User: The target is the bacterial CRISPR-associated endoribonuclease Cas2.

Target sequence: MRRSWHCKAQQLVDLLVAYDIADTQGSGAKRLRAVHDLCCGYGTRVQFSVFECRLTPARYATLTSELEAIIDTTRDCVHIYHFGRPLPECKTVLGTPSRRDVGDTWIL

Starting nanobody, numbered sequentially: QVQLQESGGGLVQAGGSLRLSCTYSGQTSGVHSLGWFRQAPGKERETVATIGRWKNDTQYADAVKGRFTISRDNAKDTVYLEMNSLKPEDTAVYYCASETWYYDDRTEYNWGQGTQVTVSS

The two are predicted to dock like this:
Amino acid sequence: MRRSWHCKAQQLVDLLVAYDIADTQGSGAKRLRAVHDLCCGYGTRVQFSVFECRLTPARYATLTSELEAIIDTTRDCVHIYHFGRPLPECKTVLGTPSRRDVGDTWIL
Amino acid sequence: QVQLQESGGGLVQAGGSLRLSCTYSGQTSGVHSLGWFRQAPGKERETVATIGRWKNDTQYADAVKGRFTISRDNAKDTVYLEMNSLKPEDTAVYYCASETWYYDDRTEYNWGQGTQVTVSS
């Protein structure tokens, strides 16, 4: 089989990952930290629970599989928005962007 | 950078058991997998076992299957290697390593200093 017919120059897809973890003052505290740490390997945090990612289909599949292993599917929620164009072309930023490892908490 | 510190090495008789521990610290948020590797004198470093940080995706070298078990405790940022039925051939310096993923698809590997395991006959 010729590899050049199915060239795997994987297209990167821009994604927004937004999550809402239940019970963050109790049993959800560890899950929230885990989701945050997981997402740091895939994207940049732009809000407390929002990451911008640019992923191949293979890395996207890995991310979703790992999120399902971490979250409580009966209590937690993750929305993933797929964009047909680069995210900078699809967003407007008002105010001061987040600081501190750029995907992390503010320095106050 | 991720810093890794191994412990638990030592001298043990053939047929014996040993448990290695590795604590990782530093900028650990992107750590995706952990592993144990070993290097015997005059040989190249080889994979012993690997485990995913977020899933129990374990893999073992054929030489250690059924004898060694890798595990992790994410609350302590620690990975373990339980070594049973040890053989003189298992004598090596054992290294802990992390695989860190970054947002821009880079992969970084970080290594501990190693811990000596010696199995006497």

Reply: All structures and binding changes here are computational predictions, not observations.

User: What does Tyr102→Arg/Tyr103→Phe do in the nanobody's CDR3?

Reply: The modelled interface deteriorates. Phe103 lies against the target's Gly43 as tyrosine did, and position 102 remains marginal, while binder Ser29 loses touch with target Asp37. Neither substitution can be blamed individually.

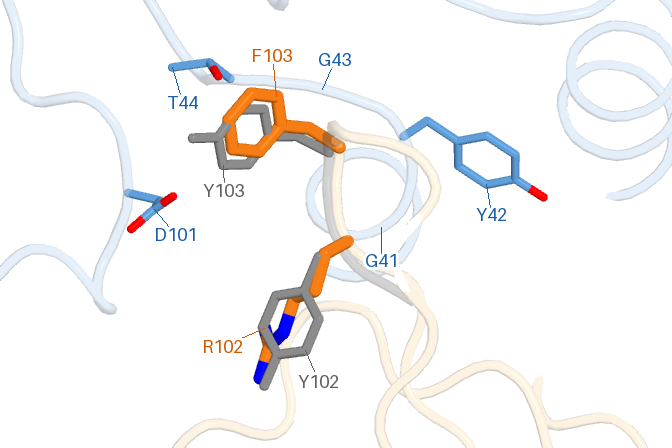
Tyr102→Arg/Tyr103→Phe near target Gly41 and Gly43, with old side chains gray, new ones orange and target residues blue. Dashes in these pictures mark polar contacts in a single prediction; only those that persist from model to model count as bonds in the text.

User: And Trp54→Arg in CDR2?

Reply: Predicted binding is sharply reduced, with no reliable placement of the nanobody. Tryptophan covers the target's helical residues Ala34, Asp37, Leu38, Glu66 and Ile70. Despite the acids there, a flexible, charged arginine probably suits the nonpolar part of this patch poorly.

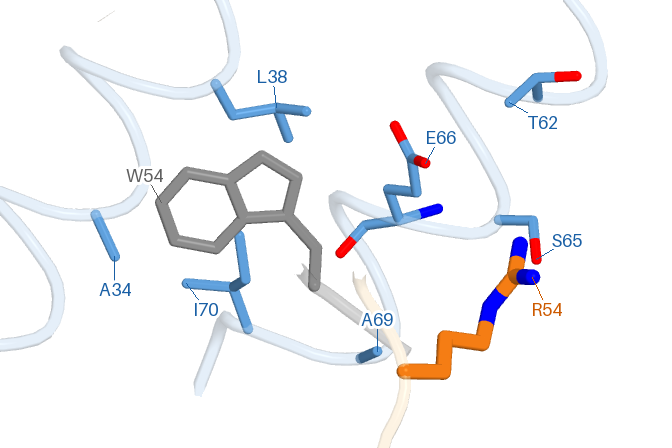
Trp54→Arg laid onto the earlier pose, near target Ala34, Leu38 and Ile70.

User: What about Lys55→Asp, next door?

Reply: The predicted effect is strongly negative. Lysine hydrogen-bonds to the target's Ser65 and rests against Glu66. Aspartate puts a negative charge beside that glutamate, and repulsion may explain why the pose shifts.

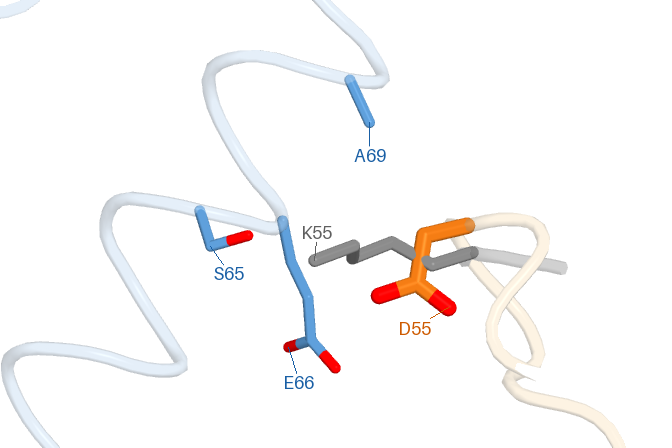
Lys55→Asp beside target Ser65, Glu66 and Ala69.

User: How does Arg53→Gly/Asp105→Glu fare?

Reply: This candidate is expected to be a much weaker binder, and its pose is uncertain. The original residues form salt bridges, Arg53 with target Asp37 and Asp105 with target Arg59. Glycine cannot make the first, though the longer glutamate may also contribute to the loss.

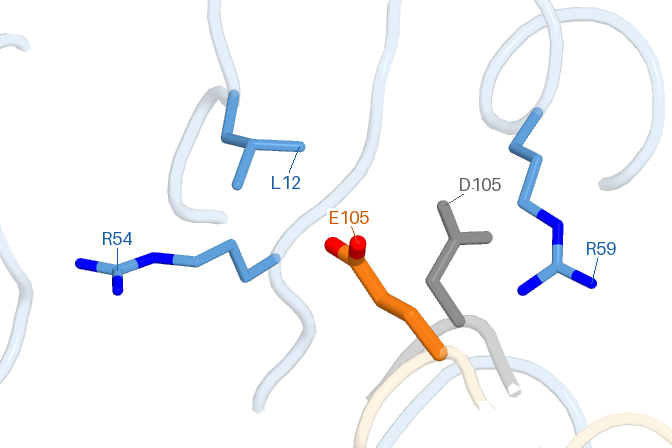
Asp105→Glu laid onto the earlier pose, near target Leu12, Arg54 and Arg59.

User: What happens with Ser29→Asn/Asp105→Gln/Thr107→Pro?

Reply: Predicted binding is reduced. In CDR1, Asn29 keeps serine's contact with target Cys40 but not Asp37. Neutral Gln105 still leans on target Arg59 without the salt bridge, and Pro107 loses threonine's faint contact with that arginine. Any of these losses could matter.

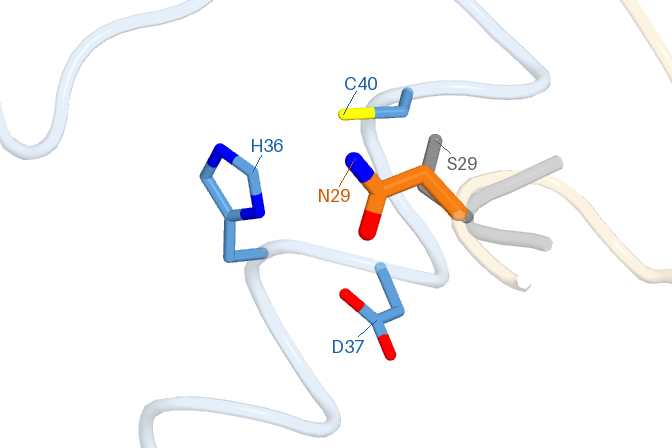
Ser29→Asn near target His36, Asp37 and Cys40.

User: And Ser29→Ala/Tyr103→Pro?

Reply: The modelled interface improves, making this the running best. Ala29 preserves the contacts with target Asp37 and Cys40, while Pro103 reaches target Tyr42 as well as Gly43. Proline may fit snugly and stiffen CDR3, although the two substitutions' contributions are not separated.

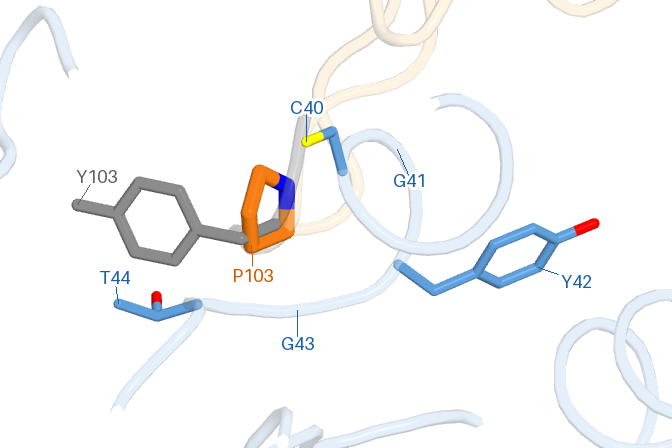
Tyr103→Pro beside target Tyr42 and Gly43.

User: From there, what does His32→Val/Pro103→Val do?

Reply: It is predicted to weaken binding greatly, and no dependable pose emerges. Valine cannot reproduce the hydrogen bond from CDR1's His32 to target Glu66, and the proline ring on target Tyr42 and Gly43 disappears too.

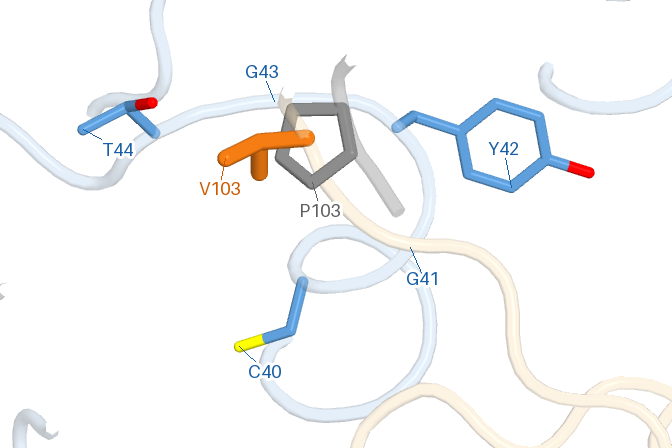
Pro103→Val laid onto the earlier pose, near target Tyr42 and Gly43.

User: How about Trp54→Ile?

Reply: The predicted effect is negative. Isoleucine retains target Glu66 and Ile70 but no longer reaches Ala34, Asp37 or Leu38. Binder Arg53 also loses its salt bridge, and Lys55 its packing against target Glu66. Being hydrophobic seems insufficient without the breadth to span the patch.

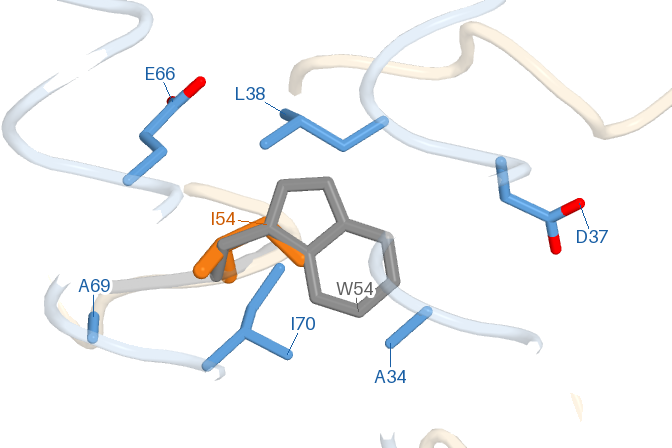
Trp54→Ile among target Ala34, Leu38, Glu66 and Ile70.

User: What about Trp54→Phe/Lys55→Ala?

Reply: Predicted binding falls steeply, and the nanobody cannot be placed with confidence. The ring at 54 shrinks just as position 55 loses the long side chain that meets target Ser65, Glu66 and Ala69. Together they may leave too little CDR2 surface against the target.

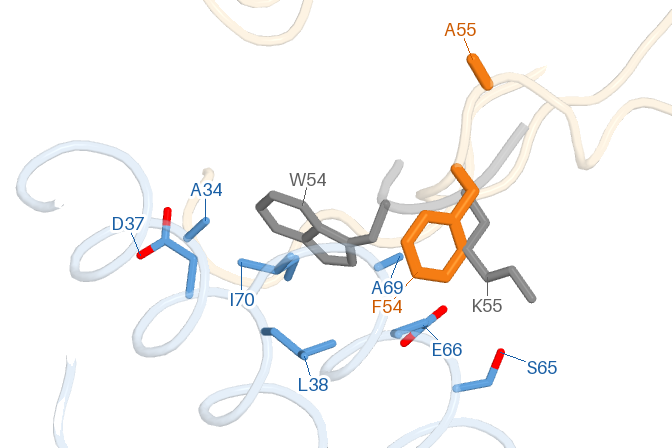
Trp54→Phe/Lys55→Ala laid onto the earlier pose, near target Leu38, Ser65 and Glu66.

User: And Ala29→Leu/Pro103→Phe/Asp105→Glu?

Reply: A much weaker binder is expected, with no trustworthy pose. All the side chains grow, at positions that touch target Asp37 and Cys40, Tyr42 and Gly43, and Arg59, respectively. Crowding is possible, but the cause is unresolved.

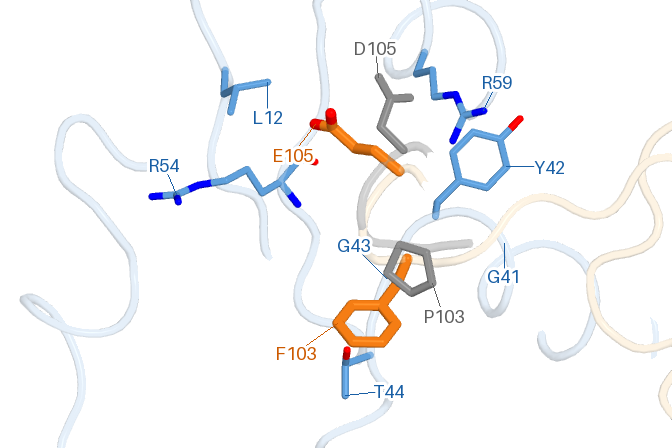
Pro103→Phe/Asp105→Glu laid onto the earlier pose, near target Tyr42, Gly43 and Arg59.

User: What does Asp105→Tyr do?

Reply: It is predicted to strengthen binding, and joins Ala29 and Pro103 in the running best. Tyrosine gives up the salt bridge to target Arg59 but lies against Arg59 and Thr56, and hydrogen-bonds to the target backbone at Arg54 and Thr56. A ring with a polar tip apparently outweighs both the lost charge pair and binder Trp101's lost contact with target Thr62.

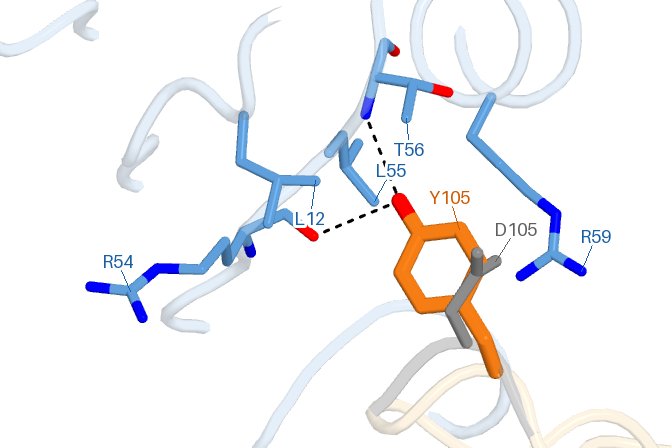
Asp105→Tyr beside target Arg54, Thr56 and Arg59.

User: What about Ala29→Ser/Tyr105→Asp?

Reply: The modelled interface deteriorates. Serine touches the same target residues as alanine. Asp105 regains its salt bridge, and binder Trp101 meets target Thr62 again, but tyrosine's backbone hydrogen bonds and Thr56 packing vanish. That points to position 105, consistent with the previous candidate.

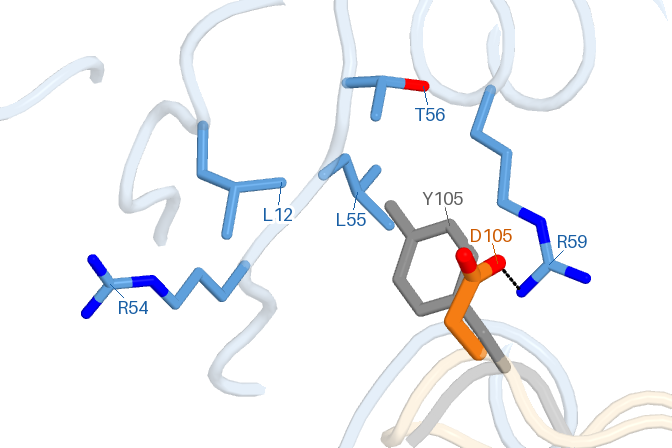
Tyr105→Asp beside target Arg54, Thr56 and Arg59.

User: How does Pro103→Thr fare?

Reply: Predicted binding is greatly reduced. Threonine keeps target Gly43 but loses Tyr42. This lone substitution shows that proline matters here, and since the contact change is modest, its constraint on the loop's backbone may be part of the reason.

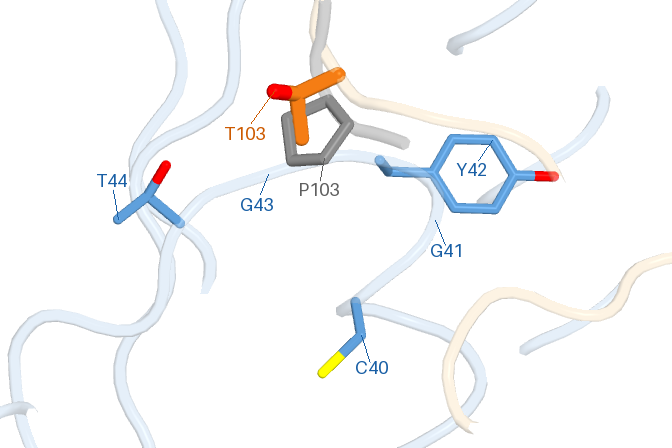
Pro103→Thr near target Tyr42 and Gly43.

User: And Thr28→Ser/Trp54→Gly?

Reply: The predicted effect is heavily negative, leaving the pose undetermined. Thr28 only grazes target Arg33 and Asp37, so the likelier cause is stripping the whole tryptophan side chain from the patch around target Leu38 and Ile70.

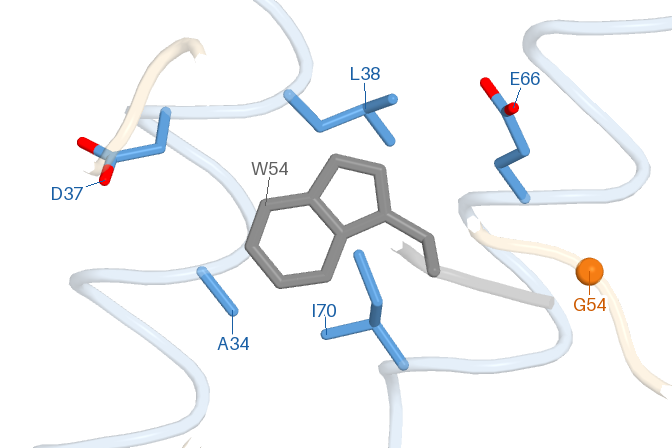
Trp54→Gly laid onto the earlier pose, near target Ala34, Leu38 and Ile70.

User: What happens with Trp101→Arg/Pro103→Met?

Reply: The candidate is expected to bind far more weakly, and has no convincing pose. Trp101 lies on target Gly41, Tyr42 and Arg59, where another arginine might be repelled. Proline is replaced too, so tryptophan's own importance remains uncertain.

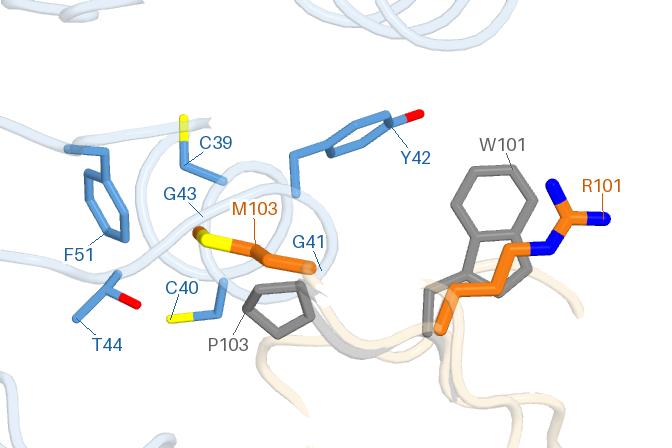
Trp101→Arg/Pro103→Met laid onto the earlier pose, near target Gly41, Tyr42 and Gly43.

User: What about Gly52→Arg/Trp54→Phe/Lys55→Leu?

Reply: Predicted binding is improved, and all three substitutions enter the running best. Where glycine made no steady contact, Arg52 forms a salt bridge with target Glu66. Phe54 covers tryptophan's patch except Asp37, and Leu55 rests on target Ser65 and Glu66 without lysine's hydrogen bond. Binder His32 loses its bond to Glu66, while Thr28 gains hydrogen bonds to target Arg33 and Asp37.

Phe54 fared badly alongside Ala55, so its value appears to depend on context, and no single substitution can take the credit.

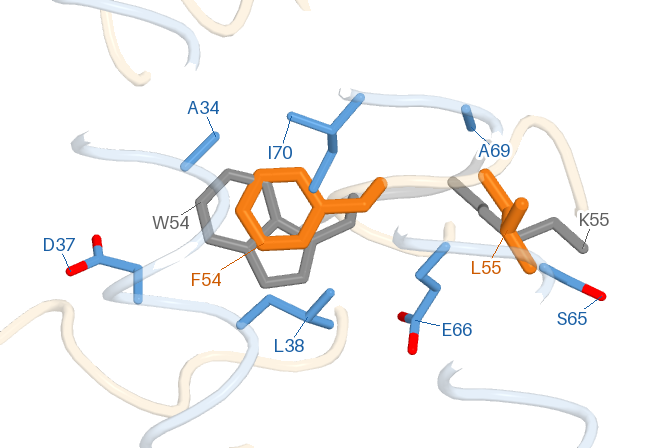
Trp54→Phe/Lys55→Leu against target Leu38, Ser65, Glu66 and Ile70.

User: And Phe54→Gly/Tyr102→Asn?

Reply: These are predicted to weaken binding severely, with no reliable pose. Tyr102 only brushes target Gly41 and Arg59, so losing the ring against target Ala34, Leu38, Glu66 and Ile70 is the more plausible cause.

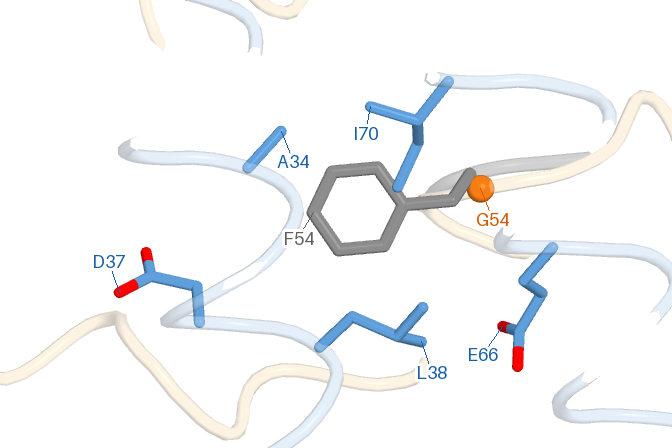
Phe54→Gly laid onto the earlier pose, near target Ala34, Leu38 and Ile70.

User: How about Phe54→Val/Pro103→Val?

Reply: Predicted binding drops sharply, and the placement is again uncertain. Valine is probably too short to span target Leu38 and Ile70, and proline's fit on target Tyr42 and Gly43 is sacrificed as well. Either could account for it.

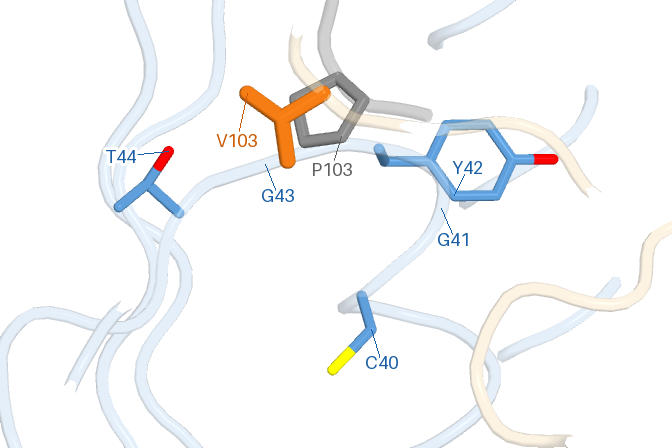
Pro103→Val laid onto the earlier pose, beside target Tyr42 and Gly43.

User: What does Pro103→Leu/Tyr105→His do?

Reply: The modelled interface deteriorates greatly. Leucine keeps proline's partners. Histidine retains the backbone bond to target Arg54 and touches Leu12, but loses Thr56 and Arg59. In CDR1, Thr28 loses its hydrogen bonds and Gly30 its backbone bond to target Asp37. Gains elsewhere, including binder Phe54 on target Asp37 and Trp101 on target Thr62, apparently do not compensate.

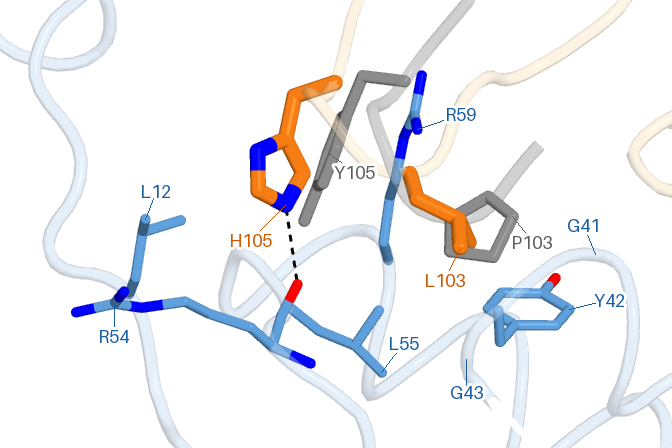
Pro103→Leu/Tyr105→His near target Leu12, Tyr42, Gly43 and Arg54.

User: Which design is best overall?

Reply: The one carrying Ser29→Ala/Gly52→Arg/Trp54→Phe/Lys55→Leu/Tyr103→Pro/Asp105→Tyr. It is expected to be a much stronger binder than the start, and its interface is modelled with confidence.

Its sequence: QVQLQESGGGLVQAGGSLRLSCTYSGQTAGVHSLGWFRQAPGKERETVATIRRFLNDTQYADAVKGRFTISRDNAKDTVYLEMNSLKPEDTAVYYCASETWYPDYRTEYNWGQGTQVTVSS

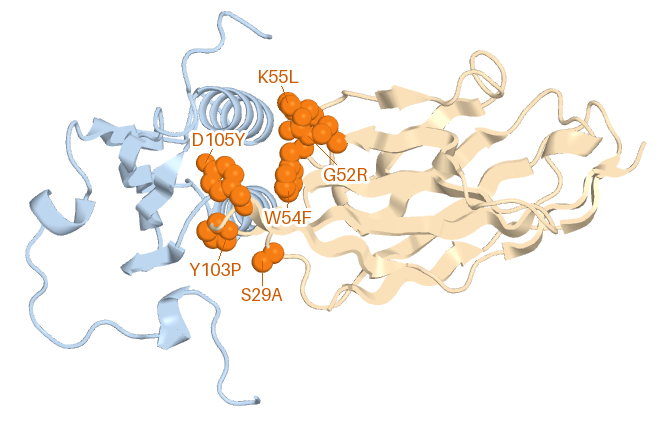
The final complex, with target pale blue, binder pale orange and side chains that differ from the start as orange spheres.

User: What does this target want from a binder?

Reply: The predictions favor an aromatic residue at binder position 54, covering target Ala34, Leu38, Glu66 and Ile70. Around it, the best design pairs Arg52 with target Glu66 and Arg53 with target Asp37, with Leu55 providing packing. In CDR3, they favor proline at 103 against target Tyr42 and Gly43, and tyrosine at 105, reaching the target backbone at Arg54 and Thr56, with Trp101 retained alongside. CDR1 contributes a small residue at 29 and hydrogen bonds from Thr28 and Gly30, while framework Asp77 pairs with target Arg33.

They argue against small, branched or charged residues at binder position 54, an acid at 55 beside target Glu66, and replacing Pro103.